Client: Which surface of dUTP diphosphatase, the enzyme that breaks down dUTP and so helps keep uracil out of DNA, does this 65-residue minibinder cover?
Target: MFERVSKKEWLRALEDLKTNNPGLWNYVYAKDIKDEDYDINTIELPRRSTPFSAGYDFYAPFEINAIPGLRYLVPTGIKCRLTNIRGANAVVLENLVLKLYPRSSYGMKYGFRFINTIGVIDQDFYNNETNEGHIYIDFSVENPISIKKGDKFCQGIIENFYIFKDEIEPLNKKRTGGMGSTGK
Starting binder: RYRFDYDDADFLELLINALESHPGDDEAAFEQMKRYFKRNGYPFDDTRLRSIVRFFRRVLERRRR

The predicted pose of the binder on its target:
Amino acid sequence: MFERVSKKEWLRALEDLKTNNPGLWNYVYAKDIKDEDYDINTIELPRRSTPFSAGYDFYAPFEINAIPGLRYLVPTGIKCRLTNIRGANAVVLENLVLKLYPRSSYGMKYGFRFINTIGVIDQDFYNNETNEGHIYIDFSVENPISIKKGDKFCQGIIENFYIFKDEIEPLNKKRTGGMGSTGK
Amino acid sequence: RYRFDYDDADFLELLINALESHPGDDEAAFEQMKRYFKRNGYPFDDTRLRSIVRFFRRVLERRRR
Repeated sequence: MFERVSKKEWLRALEDLKTNNPGLWNYVYAKDIKDEDYDINTIELPRRSTPFSAGYDFYAPFEINAIPGLRYLVPTGIKCRLTNIRGANAVVLENLVLKLYPRSSYGMKYGFRFINTIGVIDQDFYNNETNEGHIYIDFSVENPISIKKGDKFCQGIIENFYIFKDEIEPLNKKRTGGMGSTGK
Repeated sequence: RYRFDYDDADFLELLINALESHPGDDEAAFEQMKRYFKRNGYPFDDTRLRSIVRFFRRVLERRRR
């Protein structure tokens, strides 16, 4: 299920834009983010475009004016819990991951690319102690683009993965989100 | 890493200053940016830099409304 992050987390994420890149904040984000964008309830939950779409469209949380040469780290206002999945049994549910992809038209027209190619959102990222599992999009462009609030700007696909039977045990028993998982 | 380098502020400041020094004249703003890049040995592409200048002029104009 896709959920909005809390009001507290949304405001923290917007303040984080300011502290992490004061220049981009002062000349871009502060000028383009409107008062209404501070209300988490203005953010639309991801949804599929058609019954056969694999991807859930994410909607831009505020206006973004992006130019080549800069990196844009955008909080989506969204967190994801992989529960209540159609056609999944208990074993399949344990081995689901959310993957994030650029919108295909943006790649072709603007050279829109995620810094990490794709986003990988593990199940234990949801409601982590640091940021509630708040999904960020980290991207650059090759040509200038204006993205309006509510534009579809990326997508998420629920995917299955496999693990080895005889693997070496994971290093951490607990799934804590404090280990640099923000903004995948 | 979620932080952009402080150099982003320098580039944006330079771009905005060039646009504001040449109201209504994107080619002059582009030439100001080009001289700076040449003087400092920064790589640039004329077509891309013109595109950035023209685009950001429109951003600034929309903000005044």

Consultant: It covers a helix running from G23 to K31, the I67-P68-G69-L70 loop beside it, and the nearby stretch from E142 to K148. On the binder, helix 1 lies along the target's Y27 and L24, helix 3 reaches I67, I145 and D32, and the N-terminal loop extends towards N21 and R71. The structures and the changes in binding described here are a model's predictions, not observations, and whether any of these designs really binds is unknown.

Client: Take a mutant with D5F, E13D and R48K. In the starting design, D5 in the loop has no steady contact with the target, E13 on helix 1 packs against Y27, and R48 on helix 3 lies against P68. What happens?

Consultant: The score hardly moves, so the starting design remains the working design. F5 still finds nothing steady to touch. D13 keeps its place against Y27 and adds an H-bond to it, while K48 leaves P68 and only grazes E142. Perhaps little changes because positions 13 and 48 both keep their charge.

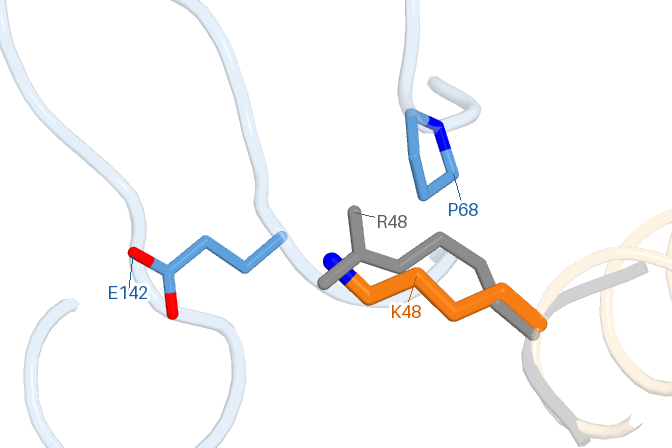
R48K on helix 3, near the target's P68 and E142, with the old side chain in gray, the new one in orange and the target's residues in blue. These views use one predicted model apiece and draw its polar contacts as dashes; a bond that most other predictions lack is treated as absent in the text.

Client: Now R1F, R48E and F56M together. R1 touches nothing steadily, R48 packs on P68, and F56 on helix 3 just brushes Y27 and I67.

Consultant: Predicted affinity is about level with the working design, which stays as it was. None of the new side chains makes a steady contact. However, the binder's own F44 now packs on P68 and G69, which may make up for the loss of R48 from that proline.

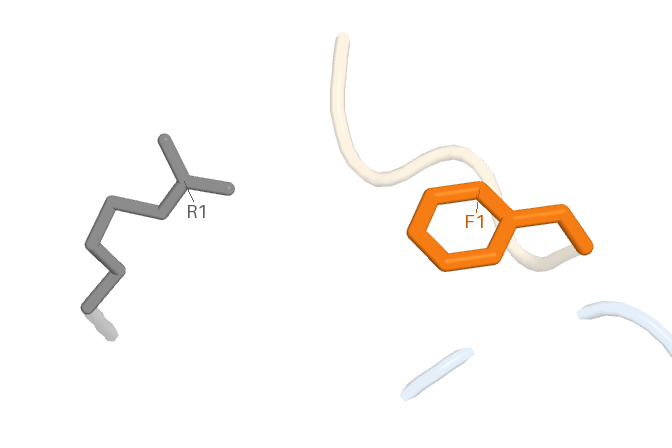
R1F in the N-terminal loop, with the old binder laid onto the new pose and no target residue close enough to be drawn.

Client: What about E13F, F55L and F56W? E13 sits on Y27, F56 only skims Y27 and I67, and F55 on helix 3 is buried among N65, I67, P144, I145 and S146.

Consultant: This mutant is inferior by the score, and by a wide margin, so it is dropped. The model gives no binding pose it trusts, which leaves no new contacts to read. Leucine is smaller than phenylalanine and may fill the space around I145 less well, but the mutations came together and the blame can't be assigned.

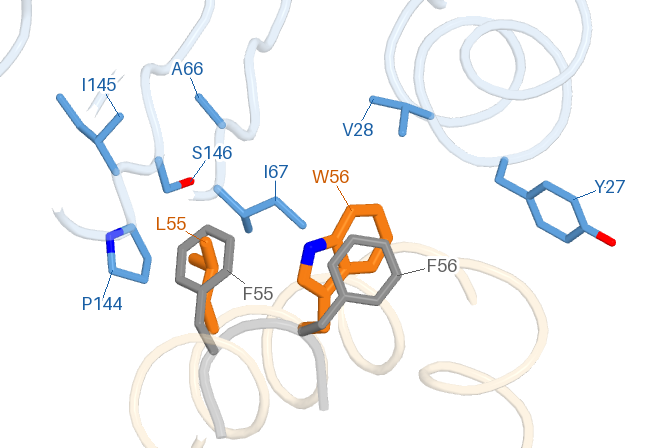
F55L and F56W on helix 3, with the target's Y27, V28, A66, I67, P144, I145 and S146.

Client: Try R1K with F56K. Again, R1 has no steady partner and F56 lightly touches Y27 and I67.

Consultant: Predicted affinity falls steeply, and the working design is kept. K1 touches nothing steadily, K56 makes slight contact with Y27 and V28, and R63 loses its H-bond to the backbone of Y27. These contacts hardly account for so large a drop. A charged lysine may suit the spot beside I67 less than the uncharged methionine that was tolerated there.

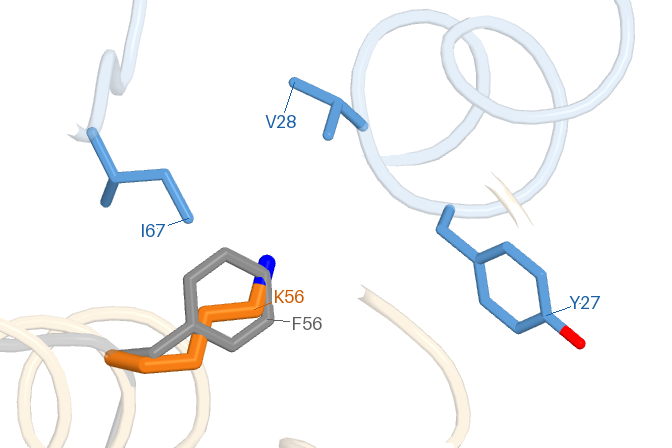
F56K on helix 3, with the target's Y27, V28 and I67.

Client: Next, F56Y and R63T. F56 is the same light contact as before. R63, near the end of helix 3, H-bonds to the backbone of Y27 and V28, packs on K31 and forms a salt bridge with D32.

Consultant: The mutant is far inferior by the score and isn't carried forward. Its predicted pose is too uncertain to show what replaces those contacts. Threonine is short and uncharged, so it can't form the salt bridge with D32. That probably matters, though F56Y may contribute too.

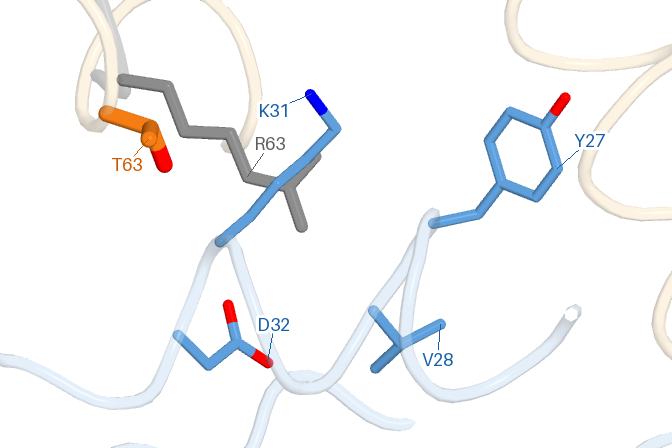
R63T on helix 3, with the target's Y27, V28, K31 and D32.

Client: And F4Y with F55L? F4 in the loop packs on N21 and R71, and F55 fills the space between I67 and I145.

Consultant: Predicted affinity drops by a large margin, and the working design stands. Once more the model settles on no reliable pose. The loss of phenylalanine's bulk at position 55 is a plausible cause, but F4Y changes a contacting residue as well.

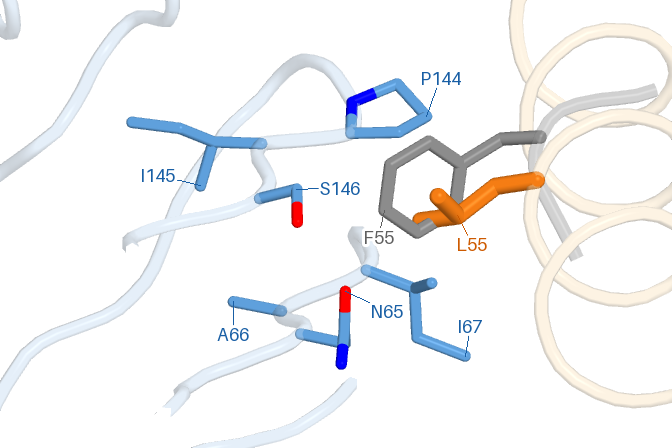
F55L on helix 3, with the target's N65, A66, I67, P144, I145 and S146.

Client: Consider Y36F and S51A. Y36 on helix 2 has no steady contact with the target, and S51 on helix 3 only grazes P144.

Consultant: There is no real change by the score, so neither mutation is adopted. F36 remains without a steady contact, and A51 touches P144 as lightly as serine did. Both mutations remove a hydroxyl, and neither hydroxyl was H-bonded to the target, which fits the flat result.

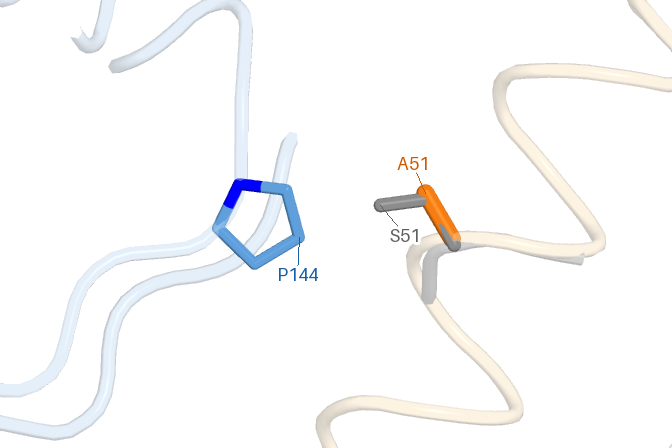
S51A on helix 3, beside the target's P144.

Client: Then A9L, S51N and F55R. A9 on helix 1 lightly touches G23 and Y27, S51 grazes P144, and F55 packs on N65, I67, P144, I145 and S146.

Consultant: It is much inferior by the score, and the working design is unchanged. No trustworthy pose comes out, so the new contacts are unknown. Arginine would bring a charge to a place where phenylalanine met I67, P144 and I145, a likely mismatch, but the larger side chains at 9 and 51 could also do harm.

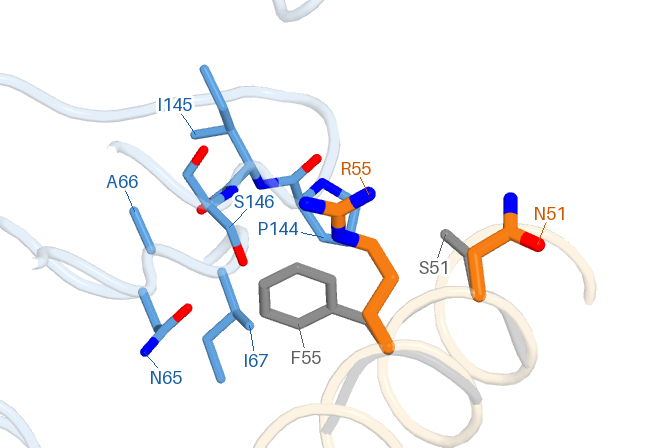
F55R and S51N, laid onto the earlier design's pose, with the target's N65, A66, I67, P144, I145 and S146.

Client: Now R3E and F11Y. R3 in the loop has no steady contact, and F11 on helix 1 packs on I67.

Consultant: This mutant is superior by the score and becomes the working design, so E3 and Y11 are carried forward. Y11 still packs on I67, reaches G69 and L70 too, and H-bonds to the backbone of P68. E3 touches nothing steadily, while R48 gains an H-bond to the backbone of E142. Tyrosine keeps the aromatic ring and adds a polar hydroxyl, which probably helps, although R3E was not tested apart from it.

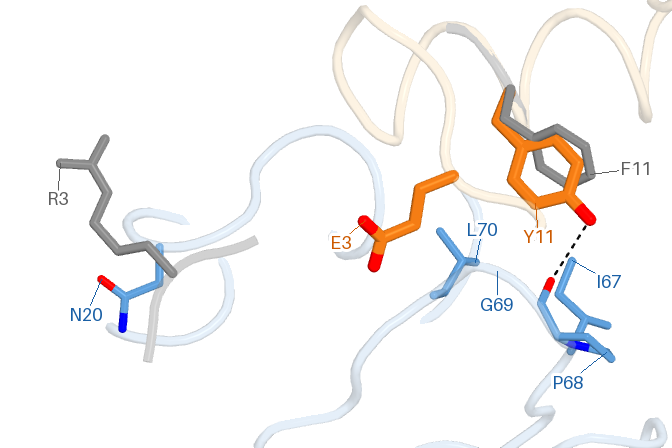
F11Y and R3E, with the target's N20, I67, P68, G69 and L70.

Client: Starting from that design, take Y11W, L15F and R63H. Y11 has the contacts you just gave, L15 on helix 1 brushes I67, and R63 holds D32, K31 and the backbone of Y27 and V28.

Consultant: Predicted affinity falls heavily, and Y11, L15 and R63 all stay. The model is not confident of any pose. Histidine is shorter than arginine and usually uncharged, so the bridge to D32 is probably weakened or lost. The changes at 11 and 15 may share the blame.

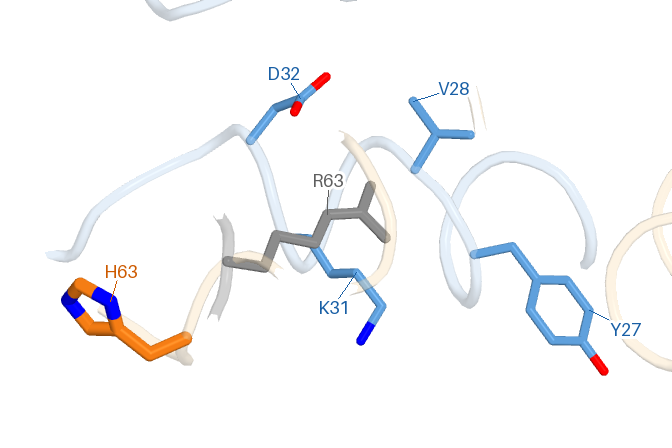
R63H on helix 3, with the target's Y27, V28, K31 and D32.

Client: What of D8H with R63K? D8 on helix 1 H-bonds to N21 and packs on L70, and R63 is the residue bridging to D32.

Consultant: Far inferior by the score, so it is set aside. H8 has no steady contact, and K63 packs on K31 but loses the salt bridge and the backbone H-bonds. F56 moves onto V28 and I67, while L12 gives up V28 and L70, and E13 leaves Y27. Lysine has arginine's positive charge, so charge alone may not be enough at 63, though D8H clouds the comparison.

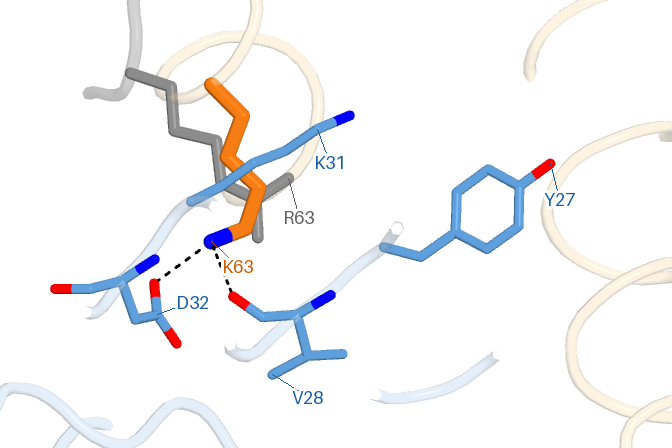
R63K on helix 3, with the target's Y27, V28, K31 and D32.

Client: And E13K with V59F? E13 packs on Y27, and V59 on helix 3 packs on N65.

Consultant: Predicted affinity goes down sharply, and the working design keeps E13 and V59. Yet K13 still packs on Y27, and F59 reaches V28 and K31 as well as N65. F56 also packs on I67. Against that, R62 loses its H-bond to S146, and R63 trades the backbone of Y27 for that of K31. The bulkier F59 may disturb the arginines near it, so more contact is not necessarily better.

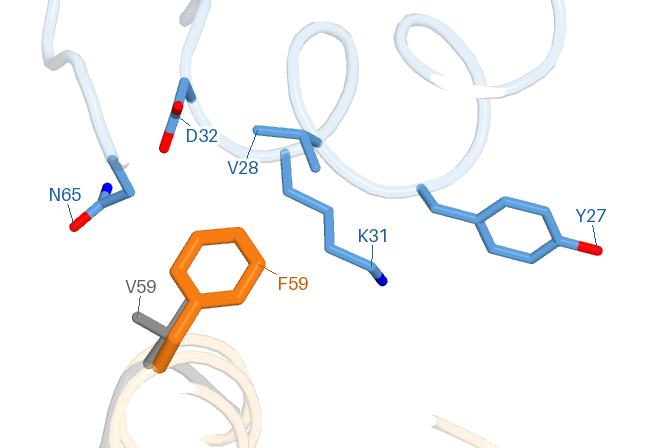
V59F on helix 3, with the target's Y27, V28, K31, D32 and N65.

Client: Next is A9V with R62W. A9 slightly touches G23 and Y27. R62 on helix 3 forms a salt bridge with E63 and H-bonds to N65 and S146.

Consultant: The mutant is inferior by a large margin, so A9 and R62 remain. V9 packs on G23, but W62 keeps only S146, by packing. Tryptophan has no charge to pair with E63, which is the likeliest cause, with A9V a possible contributor.

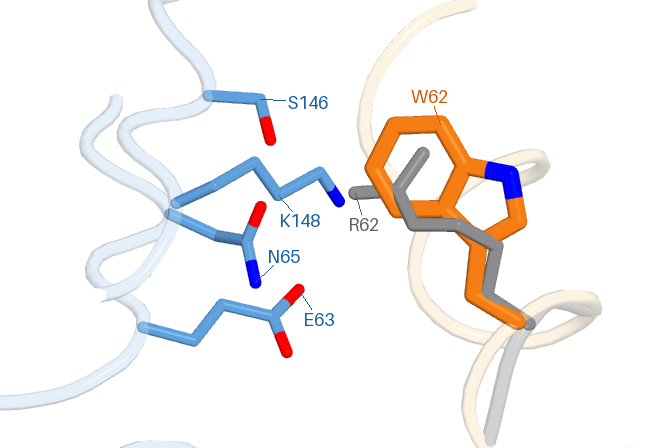
R62W on helix 3, with the target's E63, N65, S146 and K148.

Client: Now Y2F and L12N. In the working design, Y2 in the loop merely grazes G69, while L12 on helix 1 packs on L24, Y27, V28 and L70.

Consultant: A steep fall in predicted affinity, and neither mutation is kept. The pose can't be relied on. Asparagine is polar, which suits the nonpolar side chains of L24, V28 and L70 poorly. Y2F looks the milder change, but it wasn't separated out.

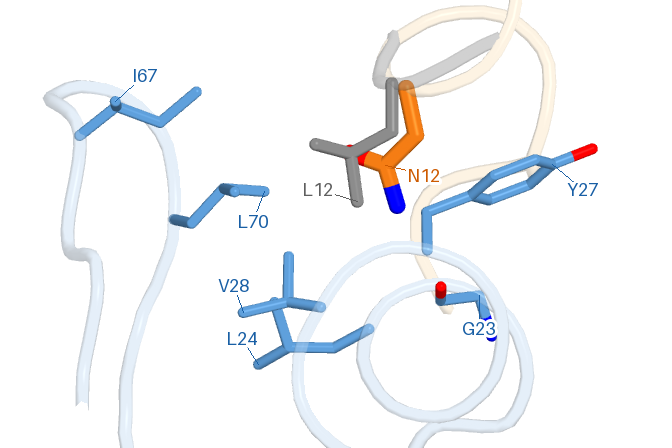
L12N, laid onto the earlier design's pose, with the target's G23, L24, Y27, V28, I67 and L70.

Client: Take D5F, D8A and I52T. D5 has no steady contact, D8 H-bonds to N21 and packs on L70, and I52 on helix 3 packs on I67 and P68.

Consultant: It is superior by the score, and all of these mutations enter the working design. F5 now packs on L70, R71, I115 and S140, and A8 on L24. T52 keeps I67 but not P68. Y6 packs on G69 and pairs with it backbone to backbone, and R48 packs on E142, while Y11 loses its H-bond to P68. The nonpolar contact F5 makes with L70 and I115 may outweigh what is lost. The same D5F found no such contact in the starting design, so its setting seems to matter.

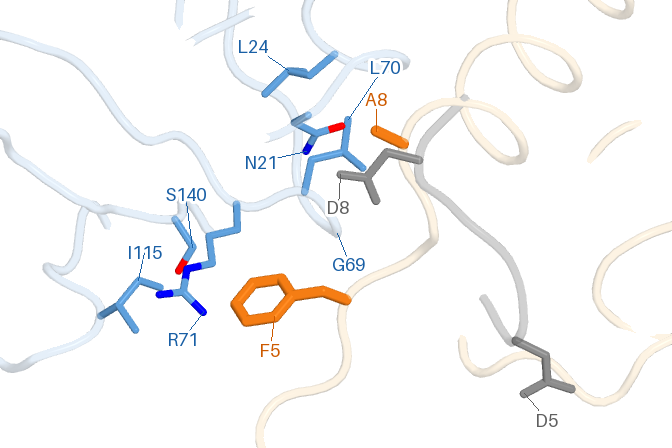
D8A and D5F, with the target's N21, L24, G69, L70, R71, I115 and S140.

Client: Which design is the best overall, and how does it compare with the start?

Consultant: This latest one, which carries R3E + D5F + D8A + F11Y + I52T. By the score it is far superior to the starting design, and its predicted interface is confident.
Final binder: RYEFFYDAADYLELLINALESHPGDDEAAFEQMKRYFKRNGYPFDDTRLRSTVRFFRRVLERRRR

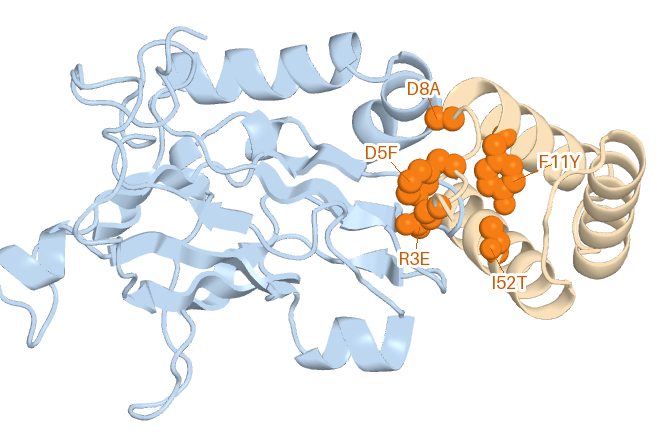
The whole final complex, with the target in pale blue, the binder in pale orange, and the side chains that differ from the start as orange spheres.

Client: So what does this target want from a binder?

Consultant: The predictions favor a nonpolar center with charged residues placed to match the target's own. F55 fits among I67, P144 and I145, and every mutant that put leucine or arginine there fares far worse, always alongside other mutations. L12 should stay nonpolar against L24, V28 and L70. At 11, an aromatic ring with a hydroxyl looks best, and F5 adds useful cover over L70 and I115.

Around that center, keep arginine at 62 for E63 and at 63 for D32. Threonine, histidine and lysine at 63 all appear in poor mutants. R48 bridges to E142 in the final design, although lysine and glutamate were tolerated there earlier. At 13, next to Y27, aspartate is tolerated, while phenylalanine and lysine appear only in mutants that fare badly.

Avoid extra bulk at 59 and a charge at 56, where methionine passes. Small side chains suit positions 8 and 52 in the final design. Most mutations were tested in groups, so the advice on any single position is an inference.